# Mutational analysis of a nanobody designed against a FeoA family protein

The target was a bacterial protein of the FeoA family, which is associated with ferrous iron uptake. Its binding site combined a hydrophobic patch between a helix and a β-strand, the exposed backbone of that strand, and a polar rim.

Target sequence: MAELKLDDLRTGEKGKIVKILGNGSFRIRLMELGFVPGAEVKVVRYAPLKDPVEYEIKGYHITLRHEEAAQILVKKLD

Starting nanobody sequence: EVQLQASGGGLVQAGGSLRLSCAASGSAFRIAAGAWYRQSPGKERELVAKSAGGRITYADSVKGRFTISNDAAKNTVDLQMNSLKPEDTAVYYCNAVLAPRDPRLHFLVNVWGQGTQVTVSS

Modelled complex:
Amino acid sequence: MAELKLDDLRTGEKGKIVKILGNGSFRIRLMELGFVPGAEVKVVRYAPLKDPVEYEIKGYHITLRHEEAAQILVKKLD
Amino acid sequence: EVQLQASGGGLVQAGGSLRLSCAASGSAFRIAAGAWYRQSPGKERELVAKSAGGRITYADSVKGRFTISNDAAKNTVDLQMNSLKPEDTAVYYCNAVLAPRDPRLHFLVNVWGQGTQVTVSS
């Protein structure tokens, strides 16, 4: 039940979105892409240098750097 | 929600031409890279053309006949298909990498469009 940052999840792990931290266009753009409370996100793969990370949400893939993913709170799904 | 809308398919006689277009919806994103794939019944989806980072790649079977291009003004990735052959018959799918127009944002989104049928009769 603990909230984690999205960038704490490893390849193949899933989370359920709780909220996006901060304000401004990052939050607005990600909410438009389906990063809303209750949505499921899955870690697809880490880049060879471990940054950025590819995630799957709502049927599309989004690539986020760790600093961006750290602004997204999730609950880890089993 | 961002979507890719594919259009331009149809029925054409061998030797003919078609232009496929793949448009990204909304004003918040631009196409940073684009690709066209195709799939014939019973076969795996194959890459036809890709434009990314100034580099263009074509499948050997379409080189010299097909041209991929980006139109930043229309926010589309297009595939001009000339000298069409019956073996080009397939469902064509576009794929695009979208970038936010806001220069402070660095994330990228990979989206697929719906398929569009191309049928080349002999």

All structures and binding effects were computational judgments from a structure prediction model, not measurements. Residues were numbered sequentially along each chain, without an antibody numbering scheme.

In the starting model, the nanobody's third complementarity-determining region (CDR3) ran along target strand residues His61 to Thr63, while CDR1 met target Arg29 and Leu33 on the helix. Every mutation was made in the nanobody, on the running best, which was initially the starting design.

## 1. Asp102→Phe + Arg104→Ile + Leu105→Phe + Asn110→Gly

In CDR3, Asp102 hydrogen-bonded to target Ser25, Leu105 lay against target Ser25 and Phe26, and Asn110 paired its backbone with target His61. Arg104 had no stable contact. The mutant was predicted to be a far looser binder than the running best. It could not be placed reliably, perhaps because phenylalanine removed the hydrogen bond at 102 and glycine loosened the paired backbone.

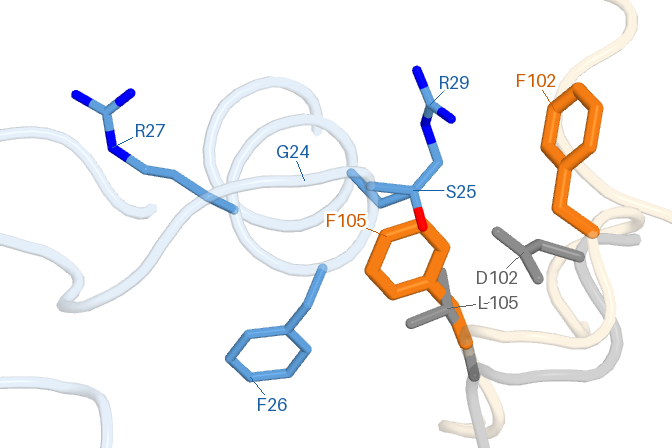
Leu105→Phe and Asp102→Phe overlaid on the earlier pose, with old side chains gray, new ones orange and target residues, including Ser25 and Phe26, blue. Dashes in these pictures mark polar contacts in a single prediction; the description keeps to bonds found in a majority of the models.

## 2. Phe29→Tyr + Phe107→Asp

CDR1 Phe29 touched target Arg29 and Leu33, while CDR3 Phe107 occupied a pocket formed by target Phe26, Arg29, Leu30, Leu33, Ile62 and Leu64. Against the running best, computed binding was far worse. The new contacts were uncertain, but burying a carboxylate among mostly nonpolar side chains was probably costly.

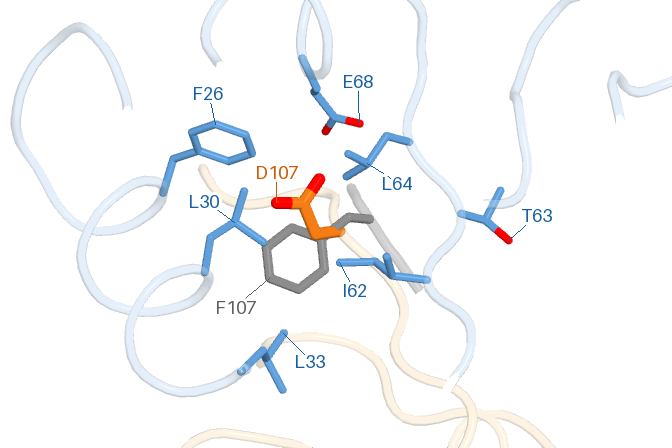
Phe107→Asp overlaid on the earlier pose, among target Phe26, Leu30, Ile62 and Leu64.

## 3. Phe29→Tyr + Asp102→Ser + His106→Leu + Leu108→Tyr

Phe29 and Asp102 contacted the target helix. In CDR3, His106 grazed target Glu68, and Leu108 shared a backbone hydrogen bond with target Thr63. The predicted change in binding was a large decrease. No dependable binding geometry emerged, and the original contacts did not single out a cause.

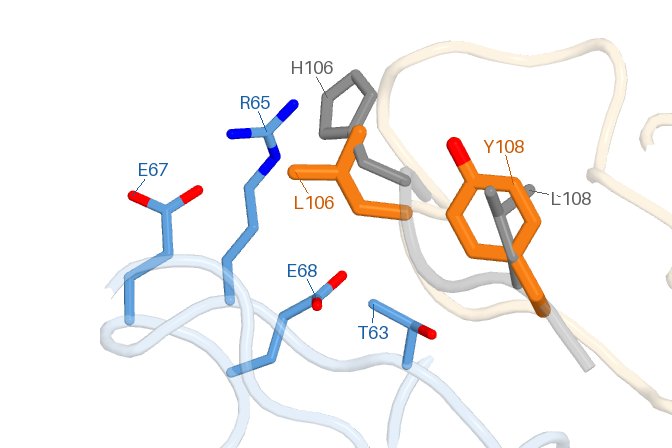
Leu108→Tyr and His106→Leu beside target Thr63, Arg65 and Glu68.

## 4. Leu105→Phe + Phe107→Thr + Val109→Thr + Asn110→Gln

Leu105 met the target helix, Phe107 filled the pocket, Val109 touched target Leu33, Tyr60 and Ile62, and Asn110 paired with target His61. These CDR3 mutations appeared to impair modelled binding severely. Placement was uncertain, plausibly because the small, polar threonines covered the hydrophobic patch poorly.

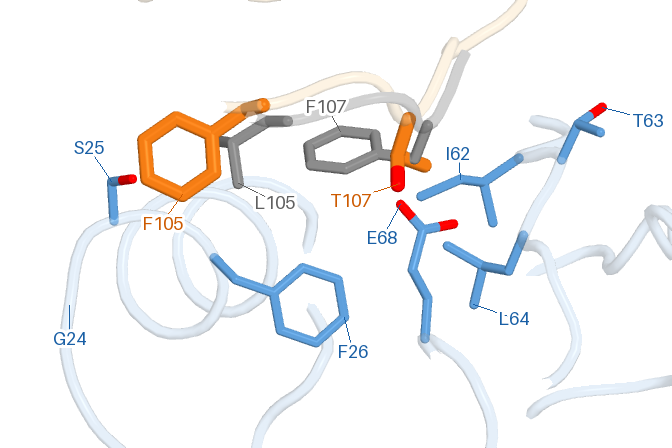
Phe107→Thr and Leu105→Phe overlaid on the earlier pose, near target Ser25, Phe26 and Ile62.

## 5. Asp102→Tyr + Leu105→Gln

Both original residues contacted target Ser25, and Leu105 also met target Phe26. The resulting nanobody was expected to bind far more loosely than the running best. Its interface was unresolved, suggesting that the aspartate's hydrogen bond, the leucine's nonpolar packing or both had helped secure the loop.

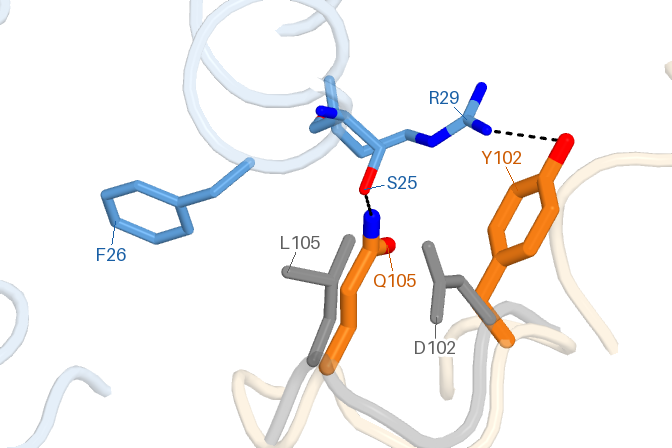
Leu105→Gln and Asp102→Tyr beside target Ser25, Phe26 and Arg29.

## 6. Ala28→Asp + Phe107→Tyr

CDR1 Ala28 rested on target Arg29, and Phe107 sat in the pocket. Relative to the running best, predicted binding was worse. No reliable contacts emerged. Tyrosine preserved the ring, but its hydroxyl may have suited the nonpolar pocket poorly, and the aspartate could also have contributed.

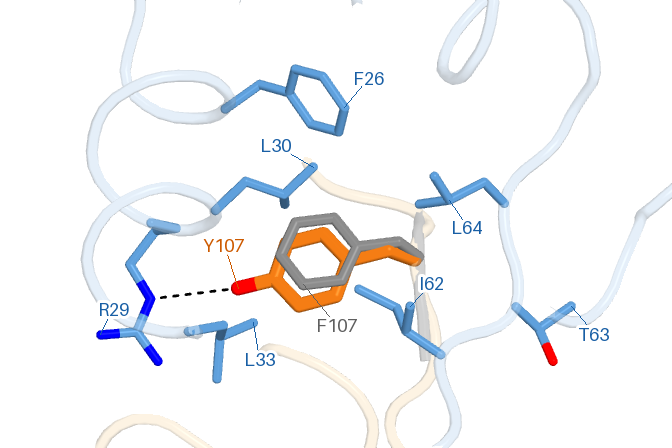
Phe107→Tyr among target Phe26, Leu30, Leu33 and Ile62.

## 7. Phe29→Glu + Asp102→Asn + Leu105→Asn + Asn110→Ser

Phe29, Asp102 and Leu105 lined the target helix, while Asn110 bonded to the backbone of target His61. Computed binding showed a large decrease. The complex was poorly defined, possibly because polar residues at 29 and 105 gave up hydrophobic packing along the helix.

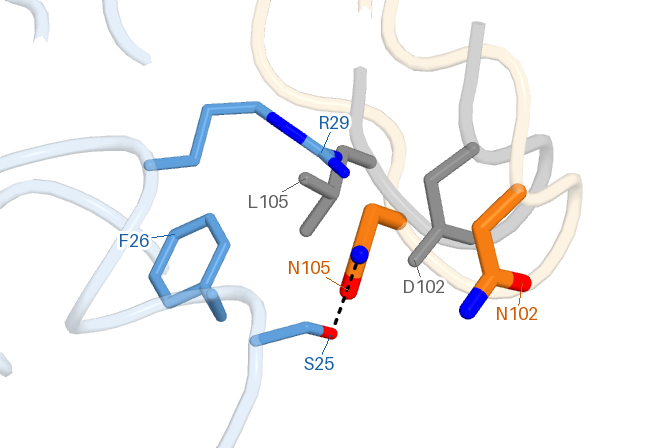
Leu105→Asn and Asp102→Asn near target Ser25, Phe26 and Arg29.

## 8. Phe29→Tyr + Ala52→Val + His106→Arg + Asn110→Asp

Phe29 leaned on target Arg29 and Leu33, His106 brushed target Glu68, and Asn110 paired with target His61. CDR2 Ala52 made no lasting contact. The combination appeared to weaken predicted binding greatly. With no trustworthy model of the new interface, the cause remained open.

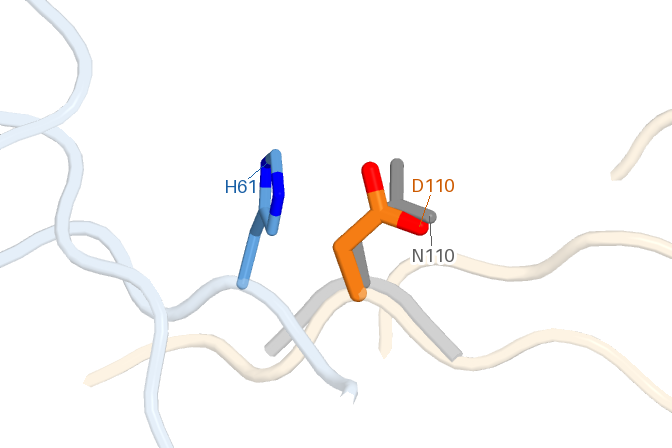
Asn110→Asp overlaid on the earlier pose, beside target His61.

## 9. Phe29→Ser + Arg104→Thr + His106→Asn + Phe107→Leu

Both phenylalanines touched target Arg29 and Leu33, with Phe107 extending into the pocket. His106 skimmed target Glu68, and Arg104 lacked a consistent partner. The mutant was modelled as a much looser binder than the running best. Its position was uncertain, and the smaller replacements for the two phenyl rings probably left hydrophobic surface uncovered.

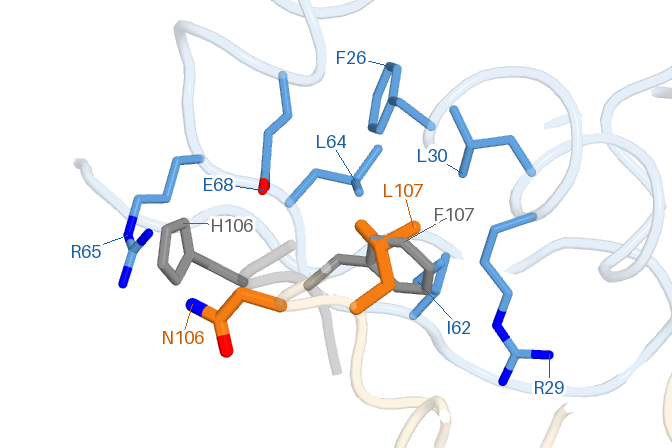
Phe107→Leu and His106→Asn near target Phe26, Ile62, Arg65 and Glu68.

## 10. Ala52→Val + Asn110→Asp

Ala52 had no persistent target contact, and Asn110 engaged target His61 through its backbone. Compared with the running best, computed binding was far worse. No firm pose emerged, and the contacts did not explain the loss, since aspartate can form the same backbone bond. Its charge, or valine's bulk within the nanobody, might have been responsible.

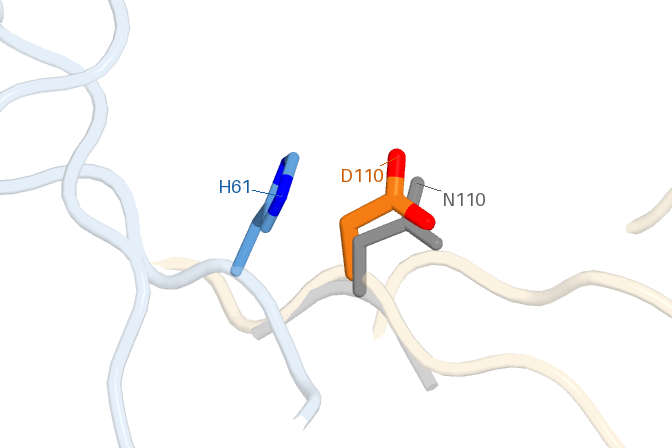
Asn110→Asp beside target His61.

## 11. Phe29→Asp + Arg104→Ser + Leu108→Pro + Val109→Ile

Phe29 and Val109 both touched target Leu33, Leu108 paired with target Thr63, and Arg104 had no regular contact. The predicted change in binding was a decrease. The new contacts could not be assigned. Proline, which lacks an amide hydrogen, may have disturbed strand pairing, while aspartate removed an aromatic surface.

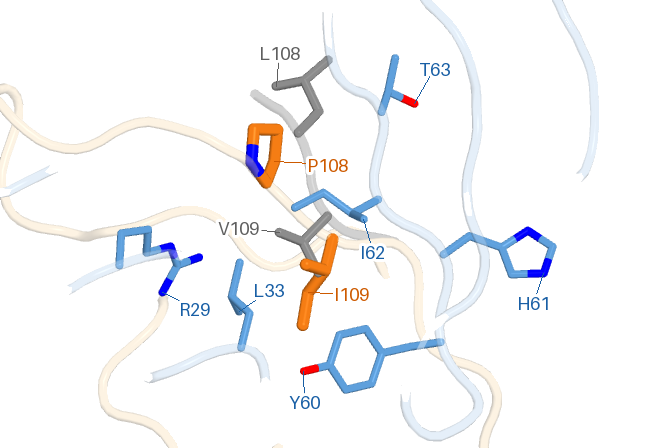
Val109→Ile and Leu108→Pro near target Leu33, Tyr60, Ile62 and Thr63.

## 12. Asp102→Glu + Phe107→Ile + Leu108→Ile + Val109→Tyr

Asp102 bonded to target Ser25 and Leu108 to target Thr63, while Phe107 and Val109 covered the hydrophobic patch. The mutations appeared to impair modelled binding sharply. The nanobody had no dependable orientation, suggesting that the patch required particular side-chain shapes as well as hydrophobicity.

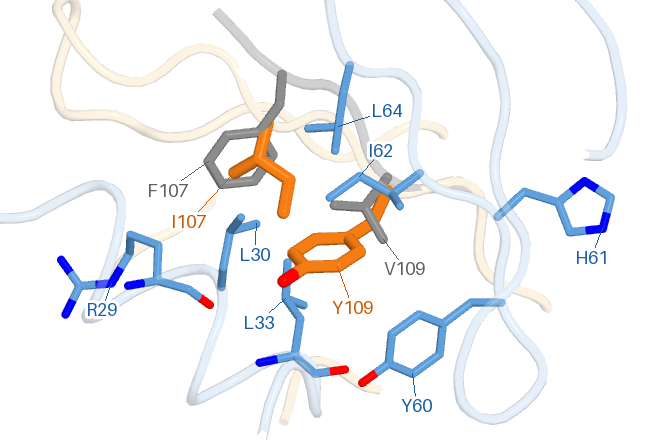
Phe107→Ile and Val109→Tyr overlaid on the earlier pose, near target Leu33, Tyr60 and Ile62.

## 13. Phe29→Pro + Phe107→Leu

Phe29 lay on the target helix, and Phe107 filled the adjoining pocket. This mutant was predicted to bind far less tightly than the running best. Its interface was undefined. Leucine may have underfilled the pocket, and proline may have distorted CDR1.

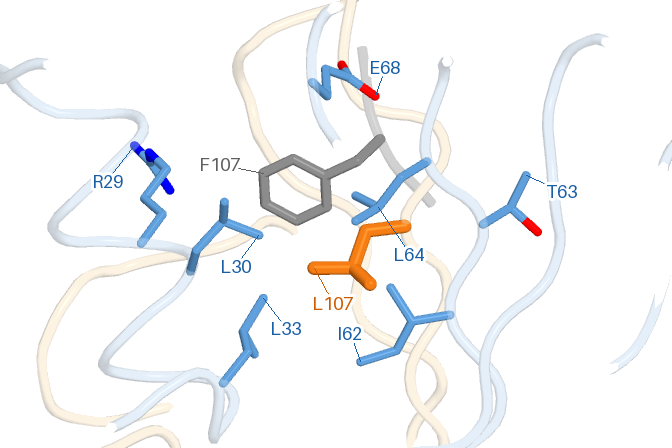
Phe107→Leu among target Leu30, Leu33, Ile62 and Leu64.

## 14. Asp102→Arg + Phe107→Asp

Asp102 hydrogen-bonded to target Ser25, and Phe107 nestled between the target's helix and strand. Against the running best, expected binding was far worse. Placement was unreliable, consistent with an unfavorable charge in the pocket and possibly with repulsion between the new arginine and target Arg29.

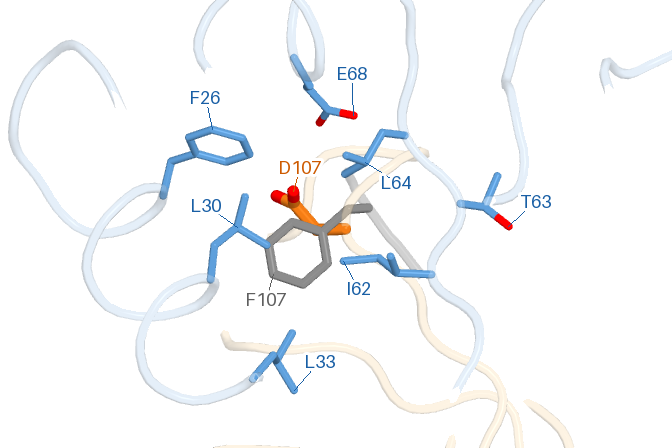
Phe107→Asp overlaid on the earlier pose, near target Phe26, Leu30 and Ile62.

## 15. Phe29→Trp + Asn110→Ser

Phe29 rested against target Arg29 and Leu33, and Asn110 paired with target His61. Predicted binding increased, and the mutant became the running best.

Trp29 kept the packing and added a hydrogen bond to target Glu32, while Ser110 preserved the backbone pairing. Nanobody Glu1 lost its backbone bond to target Glu32, and Phe107 lost contact with target Leu33. The indole, which combines a broad aromatic face with a hydrogen-bond donor, plausibly helped, although the two mutations were not tested separately.

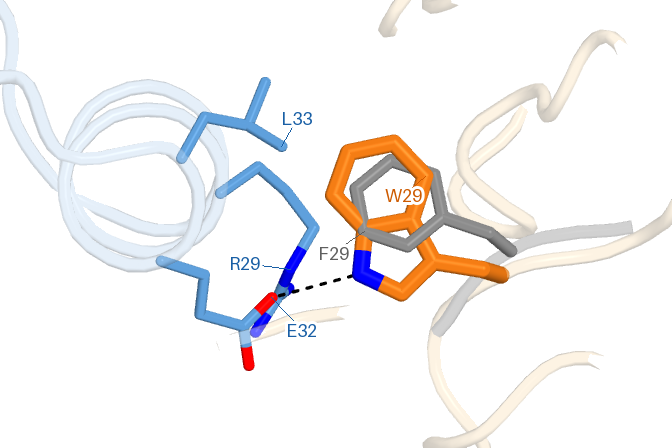
Phe29→Trp beside target Arg29, Glu32 and Leu33.

## 16. Trp29→Leu + Leu105→Arg + Phe107→Glu + Val109→Ala

Trp29 bonded to target Glu32, Leu105 met target Ser25 and Phe26, and Phe107 and Val109 covered the hydrophobic patch. Together, the mutations appeared to reduce computed binding drastically. No credible pose remained, probably because charged or smaller side chains replaced much of the nonpolar interface.

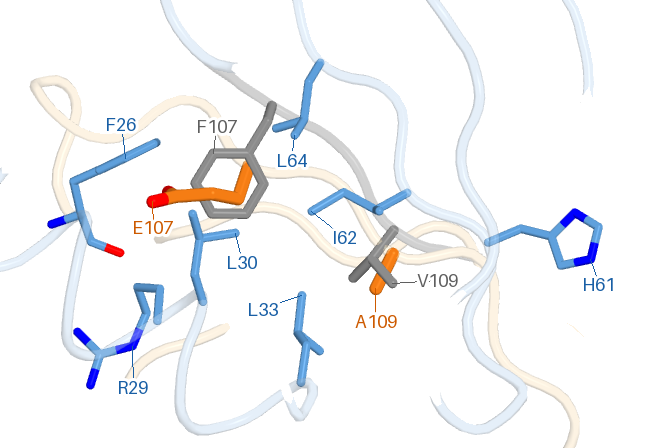
Phe107→Glu and Val109→Ala overlaid on the earlier pose, near target Phe26, Leu33 and Ile62.

## 17. Phe107→Tyr + Leu108→Ala

Phe107 occupied the pocket, and Leu108 paired with target Thr63. The result was a far looser predicted binder than the running best. Its contacts were unresolved. The hydroxyl may again have been costly to bury, and alanine favors strand geometry less than leucine does.

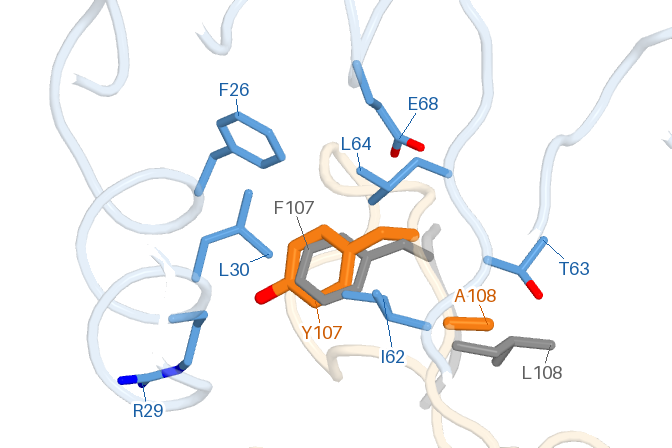
Phe107→Tyr and Leu108→Ala near target Phe26, Ile62 and Thr63.

## 18. Ala28→Gly + Pro103→Arg + Leu105→Ile + Leu108→Phe

Ala28 touched target Arg29, Leu105 met target Ser25 and Phe26, and Leu108 bonded to the backbone of target Thr63. CDR3 Pro103 had no stable contact. Relative to the running best, computed binding was better, and all four mutations were carried forward.

Phe108 kept the backbone bond and also lay against target Thr63. Ile105 retained the leucine's contacts, Gly28 only grazed target Arg29, and Arg103 found no consistent partner. Nanobody His106 now rested on target Arg65, and both His106 and Phe107 gained backbone hydrogen bonds to target Glu68. Closer seating of CDR3 was a likely explanation, but no single mutation could be credited.

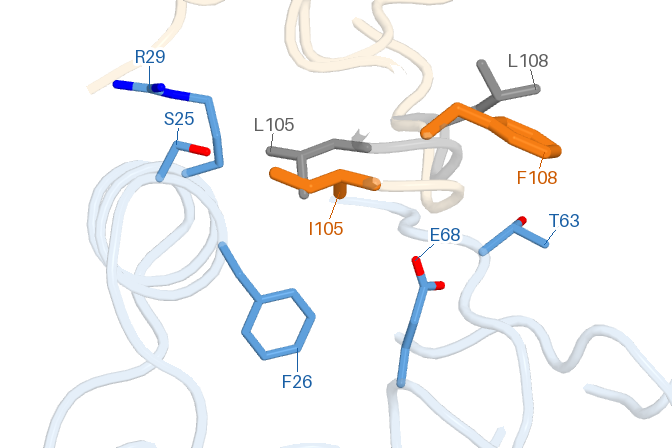
Leu105→Ile and Leu108→Phe near target Ser25, Phe26, Thr63 and Glu68.

## 19. Asp102→Asn + Phe107→Arg

Asp102 bonded to target Ser25, while Phe107 filled the pocket and engaged target Glu68. The predicted change in binding was a large decrease, leaving the running best unchanged. The mutant could not be positioned confidently, probably because arginine's charge was poorly suited to the nonpolar pocket.

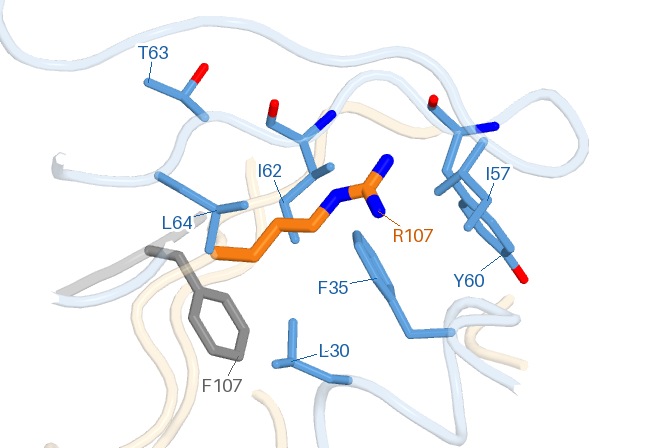
Phe107→Arg overlaid on the earlier pose, near target Leu30, Phe35, Ile62 and Leu64.

## Final design and interface preferences

Mutant 18 was the overall best, with a confidently modelled interface and far better predicted binding than the starting design. It carried Ala28→Gly + Phe29→Trp + Pro103→Arg + Leu105→Ile + Leu108→Phe + Asn110→Ser.

Final nanobody sequence: EVQLQASGGGLVQAGGSLRLSCAASGSGWRIAAGAWYRQSPGKERELVAKSAGGRITYADSVKGRFTISNDAAKNTVDLQMNSLKPEDTAVYYCNAVLAPRDRRIHFFVSVWGQGTQVTVSS

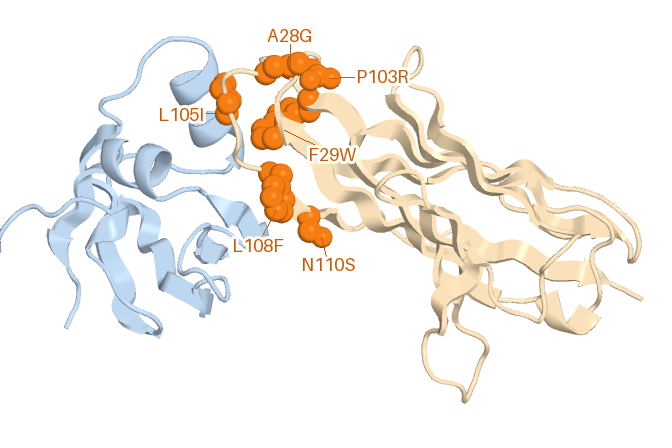
The final complex, with the target pale blue, the nanobody pale orange and side chains differing from the start as orange spheres.

The predictions favored a CDR3 that placed Phe107 in the pocket around target Phe26, Leu30, Ile62 and Leu64, with a compact Val109 against target Leu33, Tyr60 and Ile62. Nanobody positions 108 and 110 paired their backbones with the target strand, accommodating phenylalanine and a small, neutral serine, respectively, while Val111 covered target Tyr60. Along the target helix, the favored nanobody residues were Trp29 for packing and hydrogen bonding, Asp102 as a partner for target Ser25, and an aliphatic leucine or isoleucine at 105.

Because every mutant combined mutations, these preferences remained inferences. Within that limit, the predictions argued against replacing Phe107, even with tyrosine or leucine, and against altering Asp102 or Val109. They also disfavored small or acidic residues at 29, polar ones at 105, proline at 108 and aspartate at 110.